# Mutating a nanobody against a fish eotaxin-like protein

The target, eotaxin-like isoform X1 from Clupeidae (possibly one domain of it): MILEKTKQVLILTLLVLLSGWVNCQAGKFRRPTKVSTQCCTKVSNAVIRNITEAKPQSALAPCVEAILFITNDGKKFCTNPKARWVKGALKALIMATRLEVDTTSP

The starting nanobody: EVQLVESGGGLVQPGGSLRLSCAASGFTVSDYNMAWFRQAPGKEREGVSGIIFKYDITYYADSVKGRFTISSDNAKNTVYLQMNSLRPEDTAVYYCARQDPDSFKAFDEKAYDYWGKGTLVTVSS

Predicted complex (target, then binder):
Amino acid sequence: MILEKTKQVLILTLLVLLSGWVNCQAGKFRRPTKVSTQCCTKVSNAVIRNITEAKPQSALAPCVEAILFITNDGKKFCTNPKARWVKGALKALIMATRLEVDTTSP
Amino acid sequence: EVQLVESGGGLVQPGGSLRLSCAASGFTVSDYNMAWFRQAPGKEREGVSGIIFKYDITYYADSVKGRFTISSDNAKNTVYLQMNSLRPEDTAVYYCARQDPDSFKAFDEKAYDYWGKGTLVTVSS
């Protein structure tokens, strides 16, 4: 009776710990960082048009230093931050965001 | 403790020049994005200029472009605003502000986490 209840408590405790362990790993930038789904592992110098958003990415293996550009049709591009056109594109994006705020809020 | 201290404000005649300084402590300016804002009497605070050190980008509000220059001396942990060809409409309290380096939301006040107390610039005959 007591040994069987102890087994049940251990099994329930293991299940709770496993659930917490999975939640911790999923929610805290821990080990299961998948290369193919979460970050840029390669970059291109190709010019990207119709950019609406930029997200910088620091180098942290397997991820490389990149700028993730997002276009108006939702496509995402991993771009080399050192490409000559990138600085101008970032500046233009920054200024476009400011102009929209000014025009909507007298 | 993070602090931003503006200085260099004062009274200047139209067409004159001033250089504002923003001395930072508690962090390294080149690790962040920095900007200048201003607030004229009876108006909402507006962005003036900013610098993104990571990508070597400087940017300006259209009203000051060509007249104002943002710069830094990273050895002194200080950001500057050189203001030339000053006009009466440039009269305002000027604020220095810090933004997280992973943000590209220029001139959005909510995107800046620390602010100085400001320095008054008066452009008047």
């Amino acid at each position: 009776m007591i040994l069987e209840k102890t087994k049940q408590v251990l099994i329930l405790t293991l299940l709770v710990l496993l659930s917490g362990w999975v939640n911790c790993q999923a929610g805290k930038f821990r080990r299961p960082t998948k290369v193919s789904t979460q970050c840029c592992t390669k970059v291109s110098n190709a010019v990207i048009r119709n950019i609406t958003e930029a997200k910088p990415q620091s180098a942290l293996a397997p991820c490389v230093e990149a700028i993730l550009f997002i276009t108006n049709d939702g496509k995402k591009f991993c771009t080399n931050p050192k490409a000559r056109w990138v600085k101008g594109a970032l500046k233009a994006l920054i200024m476009a965001t400011r102009l929209e705020v000014d025009t909507t809020s007298p | 403790e993070v602090q931003l201290v503006e200085s260099g404000g004062g009274l200047v005649q139209p067409g004159g020049s001033l250089r504002l300084s923003c001395a930072a402590s508690g962090f390294t300016v080149s690790d962040y994005n920095m900007a200048w804002f201003r607030q004229a009497p009876g108006k909402e605070r507006e962005g003036v200029s900013g610098i993104i050190f990571k990508y070597d980008i400087t940017y300006y509000a259209d009203s000051v472009k060509g007249r104002f220059t943002i710069s830094s001396d990273n050895a002194k942990n200080t950001v500057y605003l050189q203001m030339n060809s000053l006009r009466p409409e440039d009269t305002a309290v000027y604020y220095c502000a810090r933004q997280d380096p992973d943000s590209f939301k220029a001139f959005d006040e909510k995107a800046y986490d620390y602010w100085g107390k400001g320095t008054l610039v008066t452009v008047s005959s």

The site combined a helical face of the target (K87, L90, K91, I94 and M95), strand residues (E53 to P56, and I67) and nearby loops. The nanobody began by meeting it with CDR2 and CDR3. Residues are numbered sequentially along each chain, without an antibody numbering scheme.

Every structure and every verdict on binding here was computed, not measured.

## 1. Y55N

Y55N appeared to impair predicted binding relative to the starting design, the current lead. This CDR2 tyrosine had rested against the target's I67 and L90, and with asparagine the complex could not be modelled reliably. A small polar amide was probably a poor substitute for a ring on that hydrophobic patch.

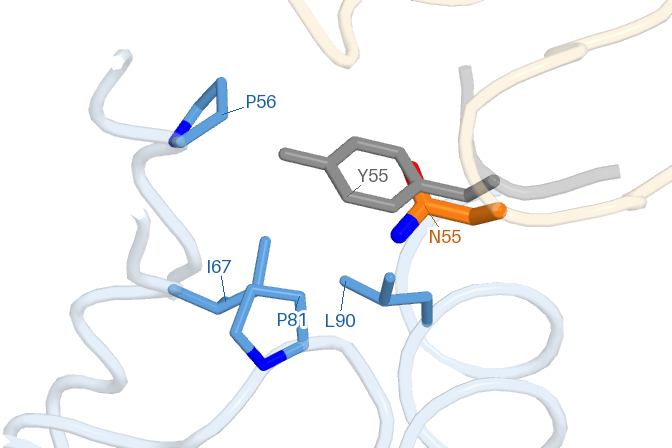
Y55N near the target's P56, I67, P81 and L90, with the old side chain gray, the new one orange and target residues blue. These views use one predicted model apiece and draw its polar contacts as dashes; the text goes by what most predictions agree on, which may be fewer bonds.

## 2. K54H and Y59D

Swapping in K54H and Y59D left a much weaker predicted binder. In CDR2, K54 had only grazed the target's S58 and E65, while Y59 had covered its I94 and M95. No dependable pose emerged. Putting a carboxylate against hydrophobic helix residues was a plausible cost, though neither mutation was tested alone.

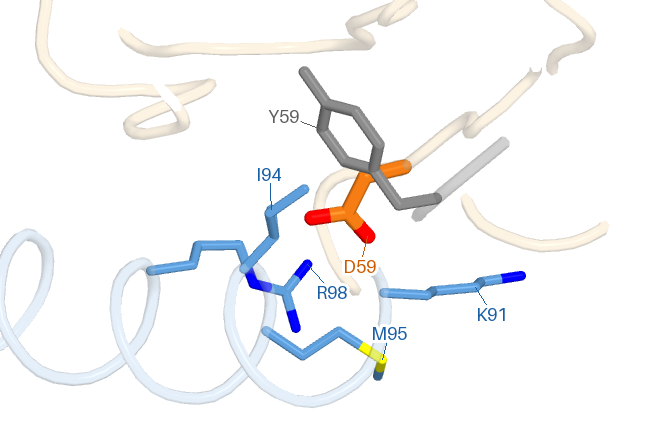
Y59D beside the target's K91, I94, M95 and R98.

## 3. K110H

K110H, compared with the current lead, produced equivalent predicted binding. Neither side chain at this CDR3 position held a lasting contact. The binder's D102 lost touch with the target's P56, and its A106 with I94, at no apparent cost. The lead stayed unchanged.

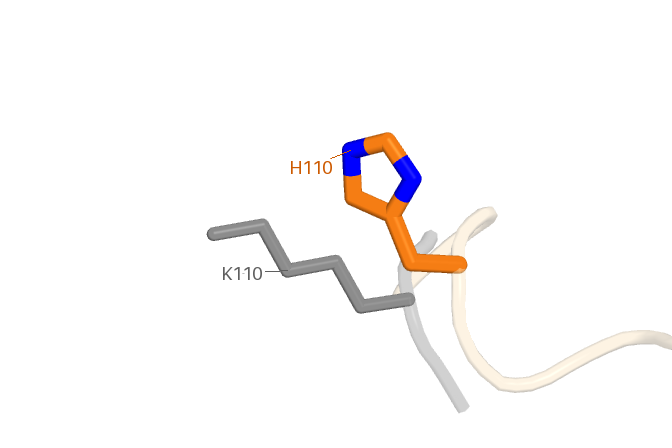
K110H, with no target residue close enough to draw.

## 4. D108N

Introducing D108N left predicted binding intact, and it was not kept. Neither aspartate nor asparagine at this CDR3 position engaged the target consistently, so the charge probably mattered little in this pose.

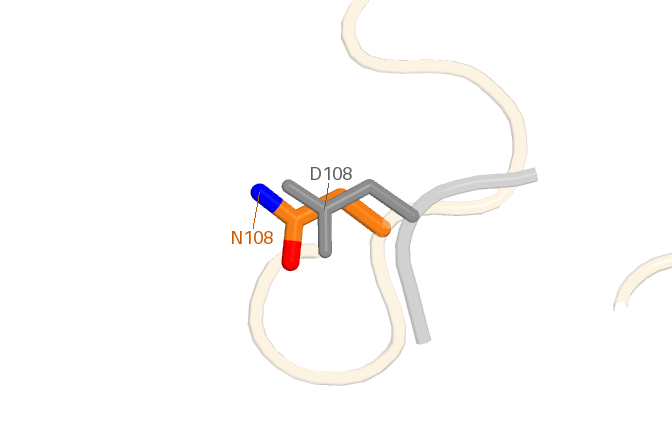
D108N, with no target residue near enough to show.

## 5. D31N

D31N appeared to have no effect on predicted binding and was also set aside. This CDR1 position had no stable partner on the target before or after, which fitted an interface built from the other loops.

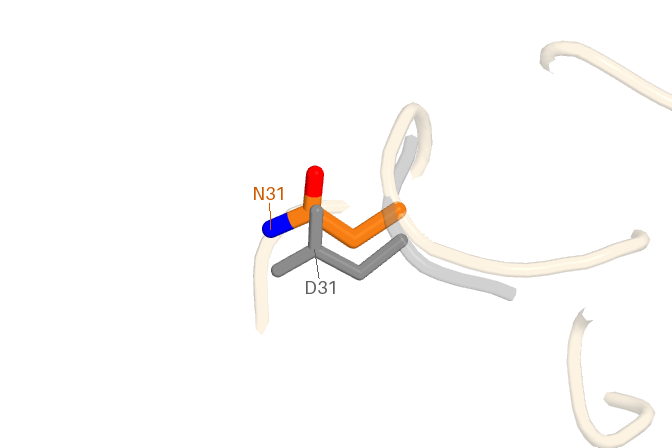
D31N, with no target residue within drawing range.

## 6. I57Y and A106Q

With I57Y and A106Q, the nanobody became a much weaker predicted binder. I57 in CDR2 had nestled among the target's K87, L90 and K91, and A106 in CDR3 had touched I94. Both replacements were larger, so either might have crowded the helix, but the new pose was too uncertain to tell.

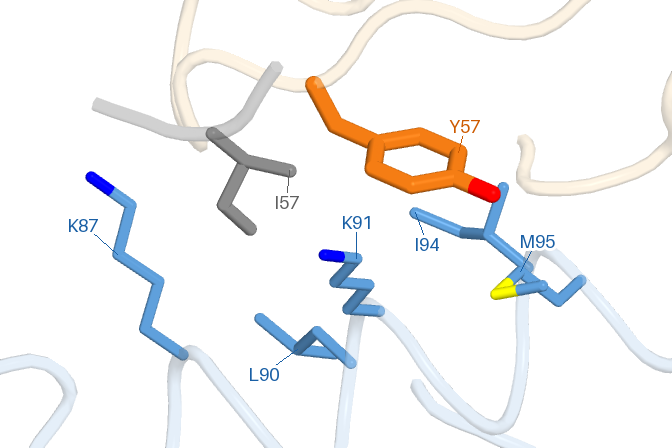
I57Y among the target's K87, L90, K91, I94 and M95.

## 7. Y55I and F107E

Y55I with F107E produced far looser predicted binding than the current lead, and no trustworthy pose. The pair removed the CDR2 ring lying on the target's I67 and L90 and the CDR3 ring lying against its R98. Isoleucine is hydrophobic and glutamate can pair with arginine, but together they did not seem to replace those broad, flat surfaces.

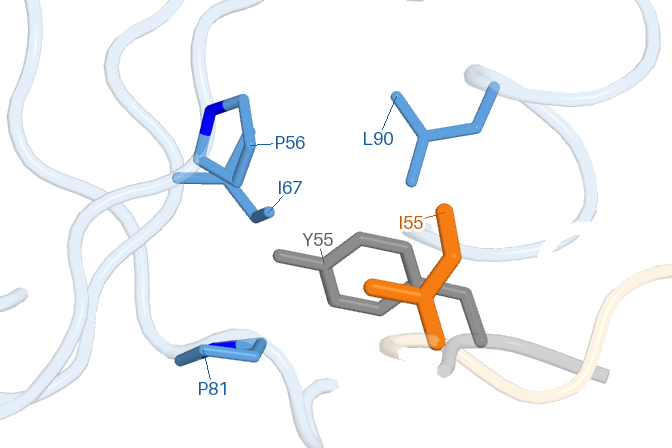
Y55I near the target's P56, I67, P81 and L90.

## 8. E109P

Introducing E109P raised predicted binding, and this design became the current lead. Position 109 in CDR3 had no regular contact with the target in either form. However, the binder's F107 now reached the target's I94, while Y59 let go of M95. Proline restricts the backbone, so it may have helped by shaping the loop that presented F107.

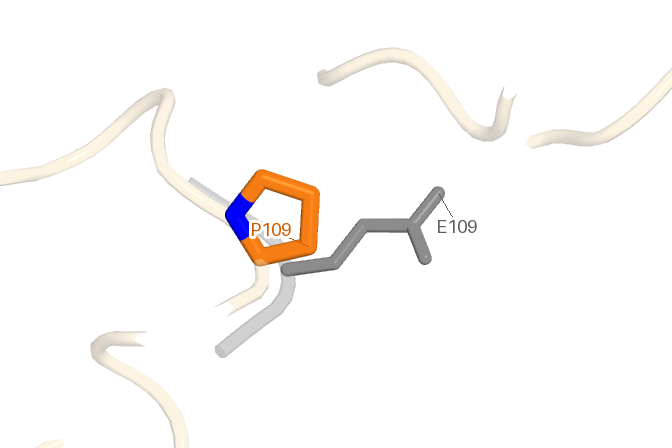
E109P, with no target residue close enough to draw.

## 9. D108N

D108N, now on the E109P background, appeared to impair predicted binding and was dropped. Position 108 still stayed clear of the target, but neighbouring F107 lost its new contact with the target's I94. That suggested an indirect effect through the shape of CDR3.

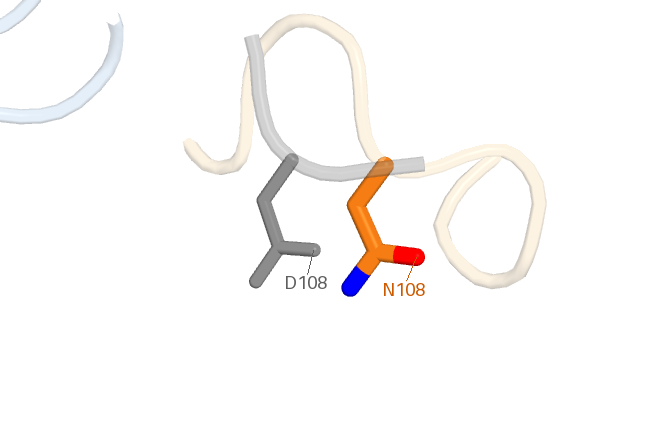
D108N, with no target residue near enough to show.

## 10. F107Y

Swapping in F107Y left a weaker predicted binder. In the current lead, this CDR3 phenylalanine lay across the target's I94, M95 and R98. Tyrosine kept I94 and R98 but lost M95, and the binder's F104 also slipped off I94. The added hydroxyl may have kept the ring from settling onto this largely nonpolar surface.

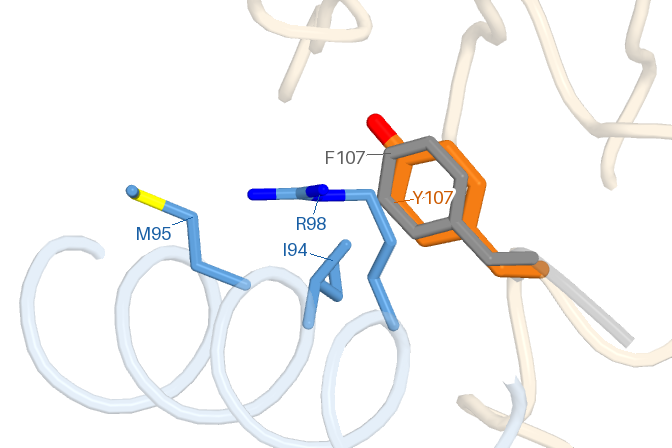
F107Y against the target's I94, M95 and R98.

## 11. D102P and A111V

D102P and A111V, both in CDR3, produced tighter predicted binding and were carried forward as the current lead. The binder's D102 had only brushed the target's A54 and P56, whereas proline sat against P56. Position 111 made no lasting contact either way.

The binder's F104 also gained the target's K55 and I67, though I52 lost I94. A nonpolar ring probably suited P56 better than a carboxylate did, but the credit could not be divided between the mutations.

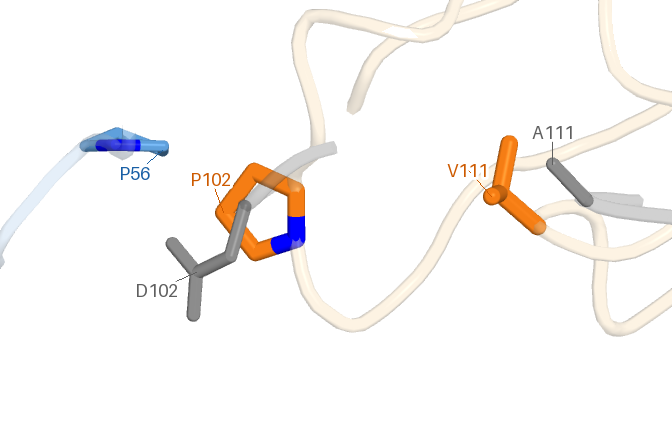
D102P and A111V, with the target's P56.

## 12. D108N

Introducing D108N on this background raised predicted binding, and it joined the current lead. The aspartate had been skimming the target's V101, and asparagine lightly touched the target's D102. With CDR3 now near that acidic residue, shedding a negative charge may have helped, although such faint contacts explained little. The same mutation had now been neutral, harmful and helpful in the predictions, depending on its surroundings.

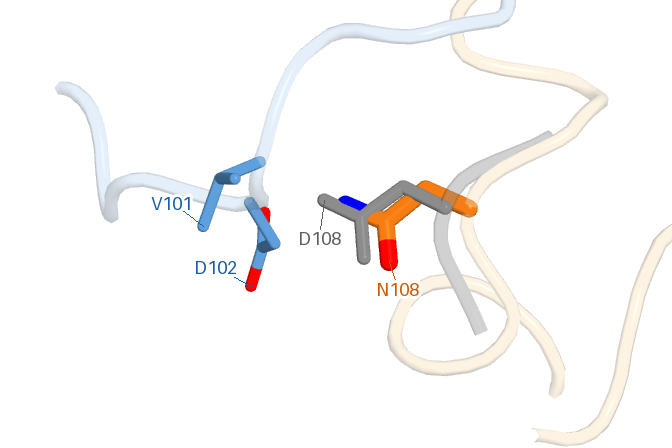
D108N near the target's V101 and D102.

## 13. K110R

K110R appeared to have no effect on predicted binding and was not kept. In the current lead, this CDR3 lysine formed a salt bridge with the target's D102. Arginine preserved it and lay more closely against that residue, while the binder's K105 gained a salt bridge to the target's E53. Either positive side chain seemed adequate.

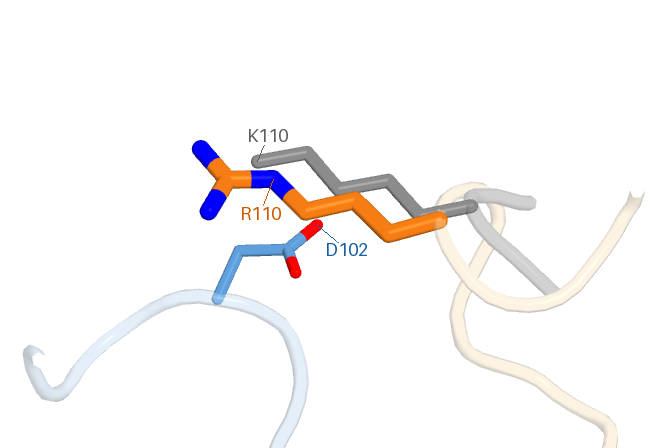
K110R beside the target's D102.

## 14. K54L

Swapping in K54L left an equally good predicted binder, so the lead stood. This CDR2 lysine had by now formed a salt bridge with the target's E65, which leucine merely grazed. The bridge apparently added little, as is common for charge pairs exposed to water.

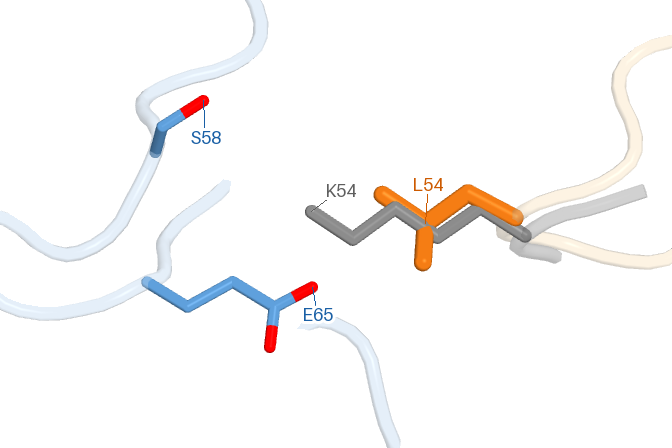
K54L near the target's S58 and E65.

## 15. I57D

I57D produced far looser predicted binding than the current lead. The CDR2 isoleucine had fitted against the target's K87, L90 and K91, and aspartate gave no credible pose. Lysines might seem to invite an acid, but their stems are hydrocarbon. Together with L90, they probably formed a seat for a nonpolar side chain of about isoleucine's size.

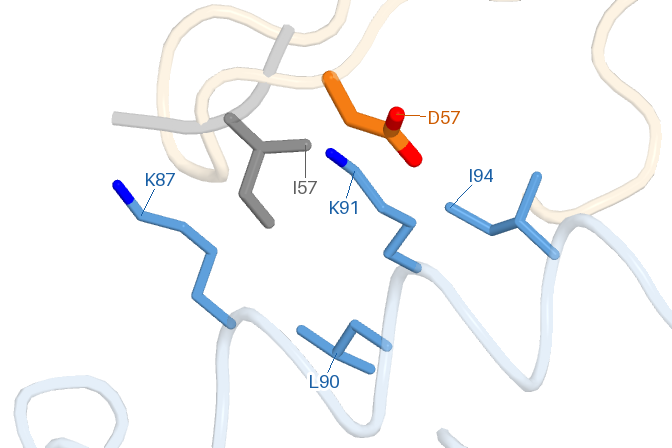
I57D among the target's K87, L90, K91 and I94.

## 16. F104N

Introducing F104N lowered predicted binding. This CDR3 ring had spanned the target's A54, K55, P56, I67 and L90, linking strands and helix. Asparagine instead hydrogen-bonded to the backbone of A54, touched L93 and made a backbone hydrogen bond with T97. Those contacts apparently did not repay the loss of a large buried hydrophobic surface.

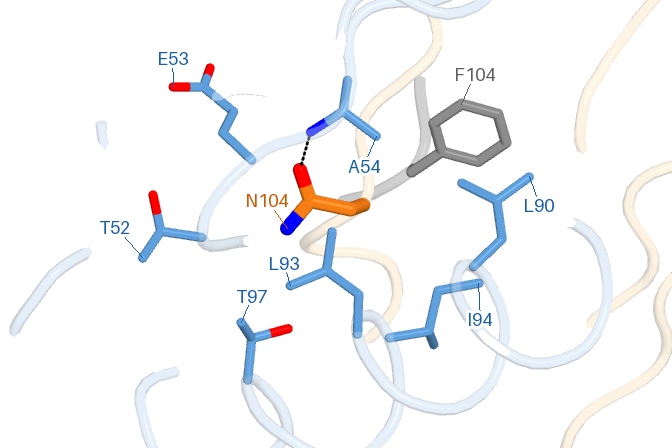
F104N with the target's T52, E53, A54, L90, L93, I94 and T97.

## 17. Y55K and N108W

Y55K with N108W appeared to impair predicted binding severely. In CDR2, Y55 had been resting on the target's I67 and P81. Lysine kept I67, lost P81 and formed a salt bridge with E65, while the binder's K54 lost its own. In CDR3, tryptophan traded asparagine's light touch on the target's D102 for contact with E100 and a hydrogen bond to the T97 backbone.

Losing the tyrosine ring may have outweighed these new contacts, in line with design 1, but the tryptophan could also have contributed.

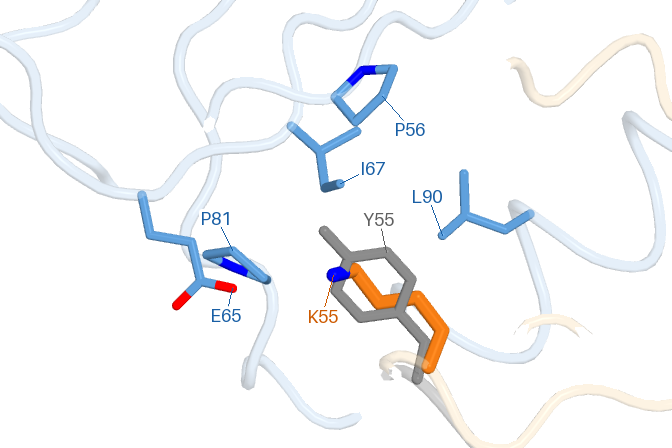
Y55K near the target's P56, E65, I67, P81 and L90.

## 18. P102V and N108E

Swapping P102V and N108E into CDR3 left a much weaker predicted binder. Valine only brushed the target's P56, where proline had sat firmly, and position 108 moved from grazing the target's D102 to grazing V101. The binder's F107 lost both I94 and M95, although Y59 regained M95. A looser backbone, a negative charge near the target's acidic residues, or both may have unsettled the loop.

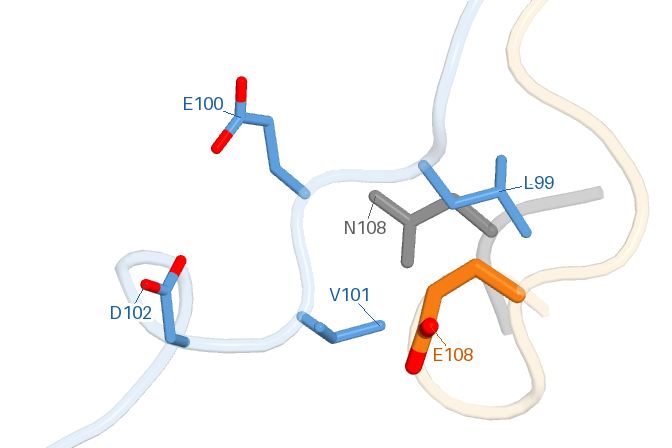
N108E near the target's L99, E100, V101 and D102.

## 19. Y55N and F104V

Y55N with F104V produced far looser predicted binding than the current lead, and the binder could not be placed reliably. The CDR2 tyrosine had covered the target's I67 and P81, and the CDR3 phenylalanine its A54, K55, P56, I67 and L90. Smaller side chains probably left this patch underfilled, consistent with designs 1 and 16.

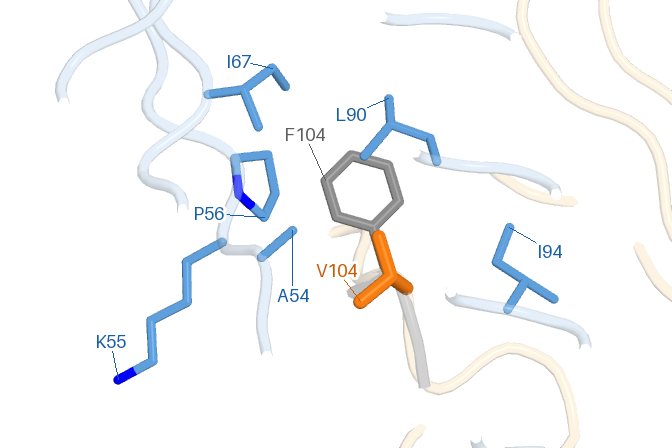
F104V laid onto the earlier design's pose, with the target's A54, K55, P56, I67, L90 and I94.

## What this target wants from a binder

The best overall was design 12, which carried D102P, D108N, E109P and A111V. It had a confidently modelled interface and far better predicted binding than the start.

Its sequence: EVQLVESGGGLVQPGGSLRLSCAASGFTVSDYNMAWFRQAPGKEREGVSGIIFKYDITYYADSVKGRFTISSDNAKNTVYLQMNSLRPEDTAVYYCARQDPPSFKAFNPKVYDYWGKGTLVTVSS

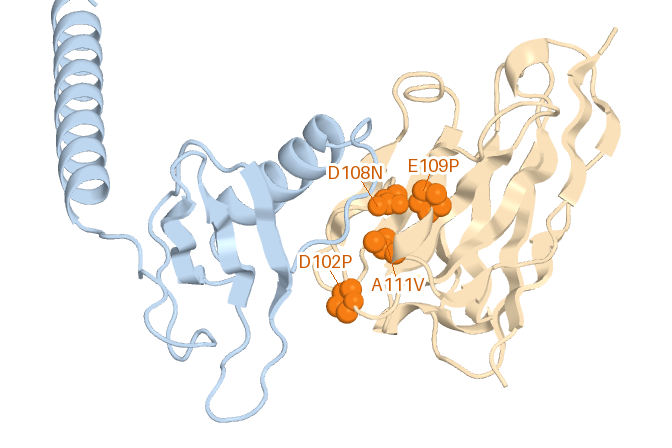
The whole final complex, with the target pale blue, the binder pale orange and side chains that differ from the start as orange spheres.

The predictions favored a nonpolar core: the binder's Y55 on the target's I67 and P81, I57 between K87, L90 and K91, F104 between strands and helix, and F107 across I94, M95 and R98. The binder's Y59 also covered the target's I94, while D56 and T58 made backbone hydrogen bonds with K87 and K91, though none of these was varied alone.

In CDR3, the predictions favored proline at 109 and the pairing of P102 with V111, probably in part for loop shape. Asparagine at 108 helped only once those were in place.

Salt bridges joined the binder's K54, D56, D62 (in the framework) and K110 to the target's E65, K87, R98 and D102, respectively. Of these, K54 seemed dispensable and K110 accepted arginine.

The predictions argued against an acid at 57, small polar replacements for the rings at 55 and 104, and even an added hydroxyl at 107. They favored keeping the hydrophobic core filled and tuning the loop around it.